Scientist: How does an antibody grip a mostly helical surface where a few nonpolar side chains lie among many charged ones? The target is an HTH cro/C1-type domain-containing protein from Bacillales.

Its sequence: MNLPESVGNRIRELRKAKGWTQEQLAEAASLHYSYIGGVERGDRNISLETLAKIITAFQVPAVEIFRFEDETDRRKALDEHMTLISDRSTEEIAAITKINREVIATMGYGVGAKKH

The starting Fv: VH: QVQLQQSGPRLVRPSQTLSLTCAISGDSVSRSKSAWSWIRQSPSRGLEWLGRTWFIGFLWNDYAVSVKSRITVNPDTSRNQFTLQLNSVTPEDTALYYCARTFRLDEDGVITAFDYWGQGTLVTVSS VL: QSALTQPASVSGSPGQSITISCTGTSSDIGSSSLVNWYQQHPDKAPKVLLYEDSKRPSGVSSRFSGSKSGNTASLTISGLQAEDQADYHCSSVGAGGVHVFGGGTKLTVL

Predicted complex (target, then binder):
Amino acid sequence: MNLPESVGNRIRELRKAKGWTQEQLAEAASLHYSYIGGVERGDRNISLETLAKIITAFQVPAVEIFRFEDETDRRKALDEHMTLISDRSTEEIAAITKINREVIATMGYGVGAKKH
Amino acid sequence: QVQLQQSGPRLVRPSQTLSLTCAISGDSVSRSKSAWSWIRQSPSRGLEWLGRTWFIGFLWNDYAVSVKSRITVNPDTSRNQFTLQLNSVTPEDTALYYCARTFRLDEDGVITAFDYWGQGTLVTVSS
Amino acid sequence: QSALTQPASVSGSPGQSITISCTGTSSDIGSSSLVNWYQQHPDKAPKVLLYEDSKRPSGVSSRFSGSKSGNTASLTISGLQAEDQADYHCSSVGAGGVHVFGGGTKLTVL
């Protein structure tokens, strides 16, 4: 994993989501304009203090900088599943997990027909 | 291809909650490449962005300062729709309300532009 | 409140060129911000006309062009046609990530 590149790509994604140019992000984060381009390309090994300025400018939880984009069919299926359950209570999520465990235990019926 | 269909009451009394729904076809409210906004239009204020909801690995909502204390925009993934709730309305909230999509990124799409709009709902706030 | 200032109306004759201005503070429109333009015909929702100051979506005529200088963005419509009679709105994203619109400009084709 190239962490500076992955973090840079995520910063670019969030910046575009805000509708900001690199200059607007630099101004919002109180950084020099010249840093943002290099940060987004992964050409700079930035300090956690500098990253904190960027996180504060986005007003997002810090962990979201490390949520790297994955556009595969697998990732989309996982996102859909998480969206389905994300607003359920802890008890409901636990119940759904229990059902899912049973489904997974029997799964494989369609591919290679496991002992069916 | 993307279509936004609005529903909700057209008359709301002062101090009550304005609730509108925007149903989405041809896209998903939970897909990370699209954000979903409410925008209103009146003769005195023109177009006014109210807020948006965006699921980009987490639920990222933003609201206009002028309504932030009164507004909620919620996705409903099971029905593929999103809602506007505006509390404690006054006659100044009378407007034509639109839901809109922020441009979906394929390669280098424009994130700041509203490329698909609902048909509009004229909401009157009156006794 | 309209954070971006547009003229209330503008008019022109078929075949002429007209320009609609959109002015904000440096935090709303400046060298670092991006401006979008929308066309709105009566009783219809706005339609994106230009984005990122001057880019045209597929299907938008090259008669529409945009520019930005200082805190002012400009939409220019060349070869004016009757169907260009509409309201035109500018927008940008300000320092706080908040979308802002101009007050709108009514274009009359004489």

Colleague: It has to repay the cost of displacing water with close packing and well-placed polar partners. All structures and outcomes here are computed, not measured. Numbering runs sequentially along each chain, without an antibody scheme.

Scientist: Assume VL gets alanine in place of Ser33 and leucine in place of Ala95. Is binding predicted to drop?

Colleague: No, it's predicted to rise, and this mutant becomes the incumbent, the base for further mutations. In CDR-L3, Ala95 only grazes target Trp20, whereas leucine lies against target Gln24 and Glu27. VL position 33 brushes target Gln24 either way, and VH Phe55 gains contact with target Asp79. Leucine's longer reach plausibly helps, though neither mutation is tested alone.

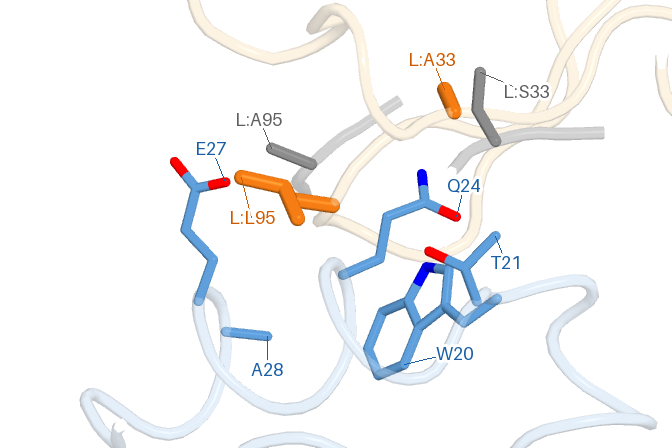
VL Leu95 and Ala33 near target Trp20, Gln24 and Glu27, with old side chains gray, new ones orange and target residues blue. Dashes in these pictures mark polar contacts in a single prediction; only those that persist from model to model count as bonds in the text.

Scientist: What's the likely effect of lysine in place of VH Phe58 and aspartate in place of VH Trp60?

Colleague: Likely a large loss in binding. In the incumbent, these CDR-H2 aromatics cover target Leu14, Ala17, Lys18, Val60, Glu64 and the target's own Phe58. The mutant cannot be placed reliably. Charged groups presumably suit this largely nonpolar patch poorly, but the blame can't be divided.

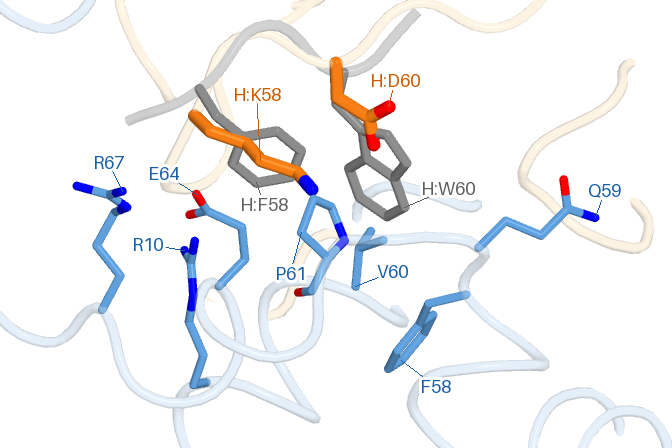
VH Lys58 and Asp60, laid onto the earlier pose, near target Phe58, Val60 and Glu64.

Scientist: Does the mutant with leucine in place of VL Val93 lose affinity?

Colleague: Yes, predicted affinity falls sharply. This CDR-L3 valine makes a backbone hydrogen bond to target Gln24, and with leucine no trustworthy binding arrangement emerges. Both are hydrophobic, so size or branching may matter.

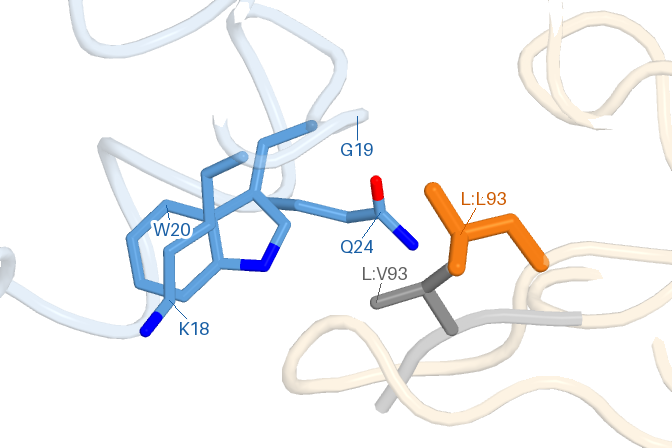
Leucine in place of VL Val93, near target Gly19, Trp20 and Gln24.

Scientist: Assume VL gets asparagine in place of Ser32 and tyrosine in place of Val93. Is binding predicted to drop?

Colleague: Yes, it's predicted to drop steeply. Ser32, in CDR-L1, normally bonds through its backbone to target Thr21 and rests against target Glu23, but the mutant's placement is uncertain. Tyrosine, like leucine, may be too large for position 93, although asparagine could contribute.

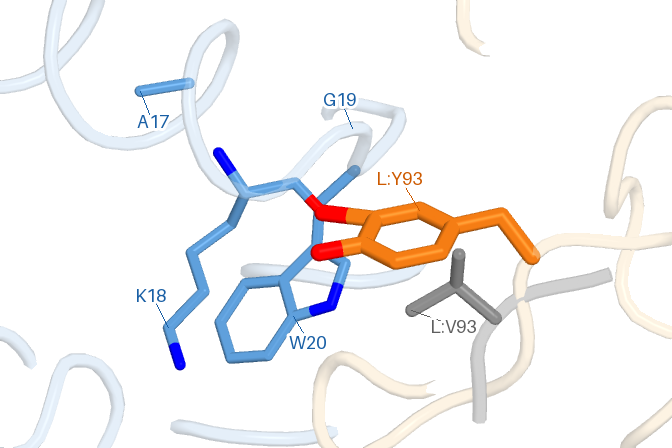
Tyrosine in place of VL Val93, near target Lys18, Gly19 and Trp20.

Scientist: What's the likely effect of glutamine in place of VH Arg104?

Colleague: Likely a gain in binding, and it is carried forward. This CDR-H3 arginine has no lasting target contact. Glutamine just reaches target Lys16, and VH Val110 now settles against that lysine. Removing a positive charge may ease the loop's approach.

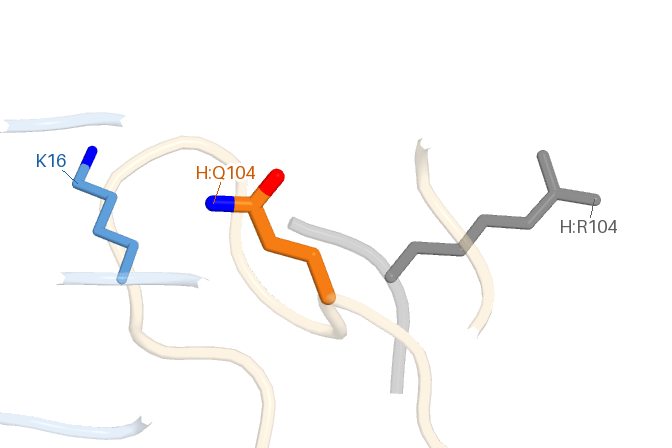
Glutamine in place of VH Arg104, near target Lys16.

Scientist: Does the mutant with serine in place of VH Gly109 and asparagine in place of VL Gly96 lose affinity?

Colleague: No, it gains predicted affinity and becomes the incumbent. Like the glycines, serine only skims target Lys16 and asparagine target Trp20, while a faint contact with target Lys18 disappears. Elsewhere, VL Ile29 gains a backbone hydrogen bond to target Gln24, and VL Ser32 bonds to target Thr21 through its side chain instead of its backbone. The benefit may be indirect, through loop shape.

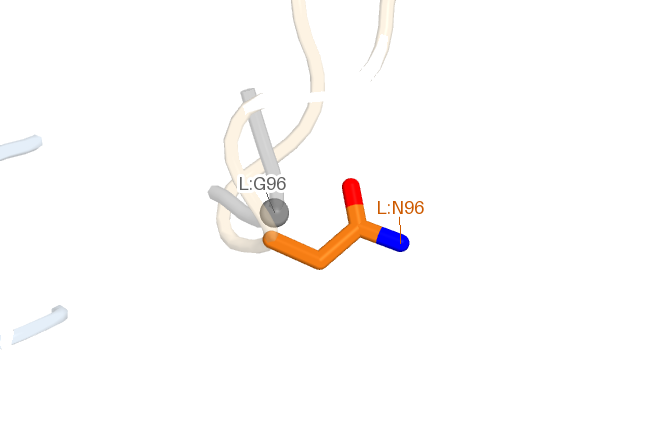
Asparagine in place of VL Gly96, with no target residue close enough to draw.

Scientist: Assume VH gets valine in place of Trp54, leucine in place of Ile111 and serine in place of Thr112. Is binding predicted to drop?

Colleague: No, it's predicted to rise, and all three stay. Position 54 gives up target Ala17 and position 112 loosens on target Gly19, while leucine preserves both the backbone pairing with target Lys16 and contact with Ala17. Meanwhile VH Arg52 bonds to Ala17's backbone, VH Ile56 reaches target Leu14, and VH Glu107 makes a backbone hydrogen bond to Lys16. Smaller side chains may let their neighbours approach, though no single mutation can be credited.

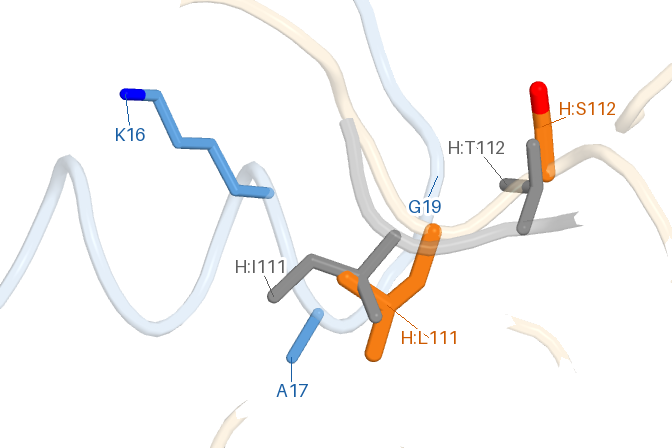
VH Leu111 and Ser112 near target Lys16, Ala17 and Gly19.

Scientist: What's the likely effect of aspartate in place of VH Gly57, glutamate in place of VH Val110 and tryptophan in place of VL Gly94?

Colleague: Likely a large loss, so the incumbent stands. Gly57's backbone hydrogen bonds to target Arg67 and Glu71 vanish. Aspartate leans on Arg67 and forms a salt bridge with target Arg10, but sits near negatively charged target Glu13. Glutamate leaves target Lys16, pairing with target Arg15 and touching Gly19 and Trp20. Tryptophan retains the backbone bond to Trp20. The new salt bridges may not repay the repulsion and lost bonds, but the culprit isn't isolated.

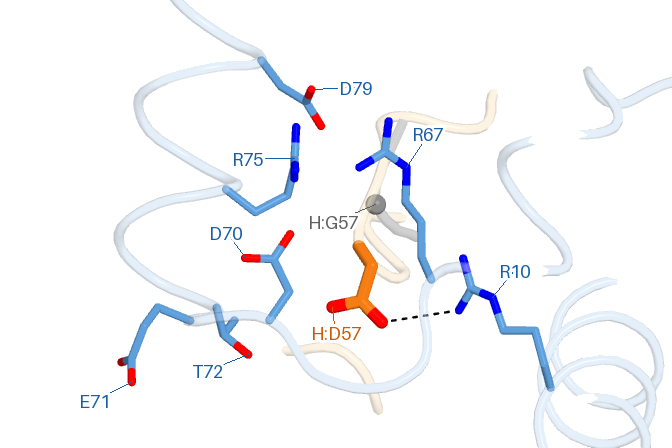
Aspartate in place of VH Gly57, near target Arg10, Arg67 and Glu71.

Scientist: Does the mutant with aspartate in place of VH Ser30, arginine in place of VH Leu111 and methionine in place of VL Ser32 lose affinity?

Colleague: No, predicted affinity is preserved, but the incumbent stays. Aspartate, in CDR-H1, adds a salt bridge to target Lys76, and arginine one to target Glu13 while keeping its backbone pairing. Methionine reaches target Glu27 and holds target Thr21 through its backbone. However, VH Arg52 loses its bond to target Ala17, perhaps offsetting the gains.

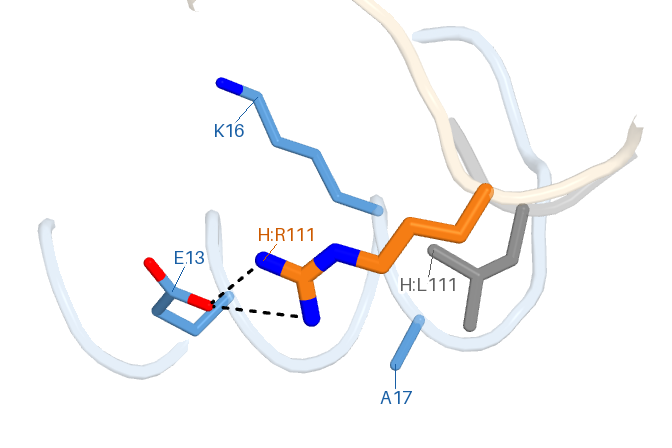
Arginine in place of VH Leu111, near target Glu13, Lys16 and Ala17.

Scientist: Assume serine is introduced in place of VL Gly30. Is binding predicted to drop?

Colleague: No, it's predicted to stay level, and glycine is kept. A glancing contact with target Glu27 becomes a hydrogen bond, which may merely replace one with water.

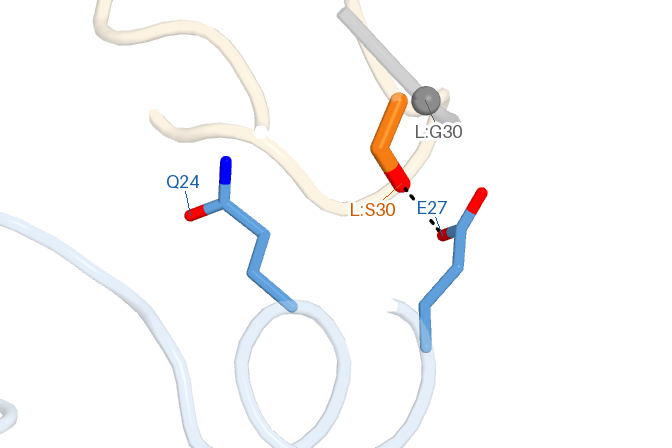
Serine in place of VL Gly30, near target Gln24 and Glu27.

Scientist: What's the likely effect of arginine in place of VL Ser32 and leucine in place of VL Gly97?

Colleague: Likely no real change, so neither is adopted. Arginine bonds through its backbone to target Thr21 and adds a salt bridge with target Glu27. Leucine loses glycine's faint contacts with target Lys18 and Trp20, while VL Leu95 moves against Trp20. Water may weaken the new charge pair.

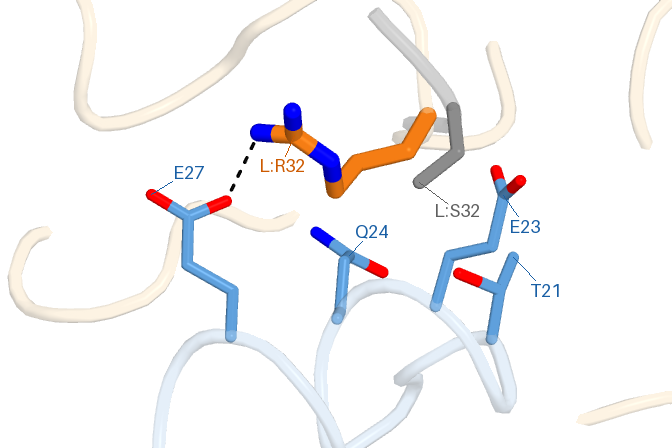
Arginine in place of VL Ser32, near target Thr21, Glu23 and Glu27.

Scientist: Does the mutant with alanine in place of VL Gly94 lose affinity?

Colleague: No, modelled affinity holds, and the incumbent remains. The hydrogen bond to target Trp20 survives, presumably because it uses the backbone and a methyl group doesn't disturb it.

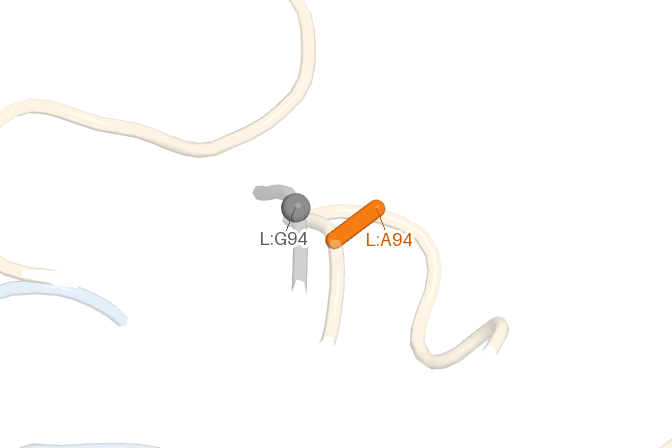
Alanine in place of VL Gly94, with no target residue near enough to show.

Scientist: Assume VL gets lysine in place of Ser32 and glycine in place of Asn96. Is binding predicted to drop?

Colleague: No, it's predicted to stay level, and neither is kept. Lysine, like arginine, bonds to target Thr21 and pairs with target Glu27. The restored glycine skims target Lys18 and Trp20, suggesting that Asn96 isn't essential, unless lysine compensates.

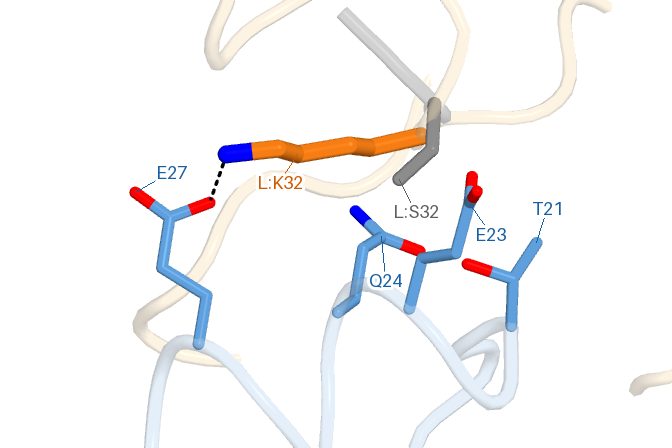
Lysine in place of VL Ser32, near target Thr21, Glu23 and Glu27.

Scientist: What's the likely effect of leucine in place of VL Val98?

Colleague: Likely no real change, so valine stays. Neither side chain consistently meets the target from this part of CDR-L3.

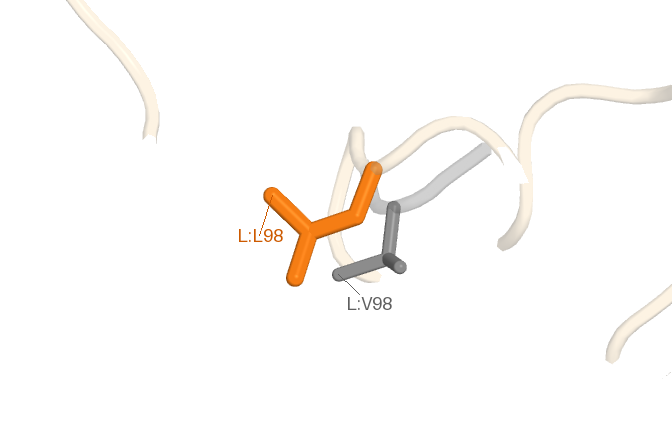
Leucine in place of VL Val98, with no target residue within drawing range.

Scientist: Does the mutant with valine in place of VL Ile29 and glutamate in place of VL Gly94 lose affinity?

Colleague: No, computed affinity is preserved, leaving the incumbent in place. Valine gives up a marginal contact with target Gln24, and VH Phe55 picks up target Asp79. Glutamate keeps the backbone bond to target Trp20, again suggesting some side-chain freedom there.

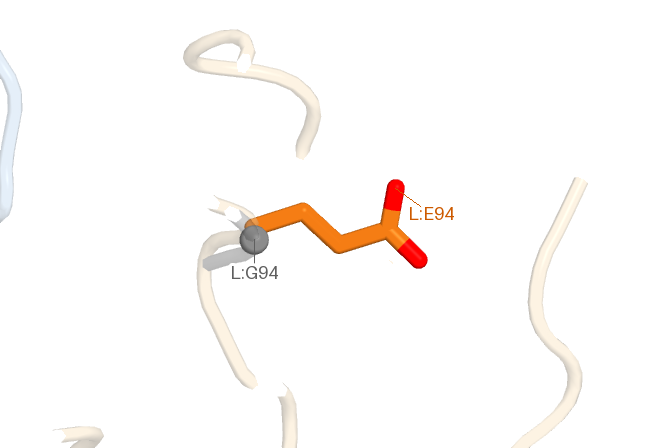
Glutamate in place of VL Gly94, with no target residue close enough to appear.

Scientist: Which design is best overall?

Colleague: The incumbent, with VH Val54, Gln104, Ser109, Leu111 and Ser112, and VL Ala33, Leu95 and Asn96. It is predicted to bind far better than the start, with a confidently modelled interface.

Its sequence: VH: QVQLQQSGPRLVRPSQTLSLTCAISGDSVSRSKSAWSWIRQSPSRGLEWLGRTVFIGFLWNDYAVSVKSRITVNPDTSRNQFTLQLNSVTPEDTALYYCARTFQLDEDSVLSAFDYWGQGTLVTVSS VL: QSALTQPASVSGSPGQSITISCTGTSSDIGSSALVNWYQQHPDKAPKVLLYEDSKRPSGVSSRFSGSKSGNTASLTISGLQAEDQADYHCSSVGLNGVHVFGGGTKLTVL

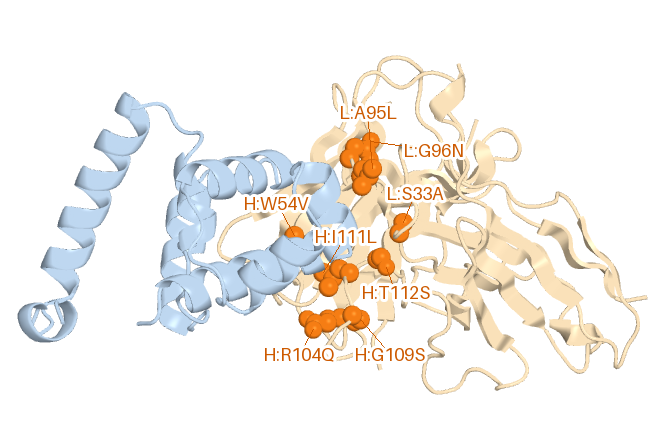
The final complex, with the target pale blue, the binder pale orange and changed side chains as orange spheres.

Scientist: What does this target want from a binder?

Colleague: The predictions favor aromatics at VH 58 and 60 over the patch around target Leu14 and Val60, compact valine at VL 93, and leucine at VL 95 against target Gln24 and Glu27. Near target Lys16, they prefer neutral glutamine to arginine at VH 104. They also favor backbone hydrogen bonds, from VH Gly57 to target Arg67 and Glu71, VH 111 to target Lys16, and VL 94 to target Trp20, with smaller residues at VH 54 and 112 possibly making room for more.

They argue against extra bulk at VL 93 and, from combined mutations only, against charges at VH 57, 58, 60 and 110. VL 32 accepts several side chains while holding target Thr21, but no mutant with added salt bridges, there or elsewhere, improves predicted binding.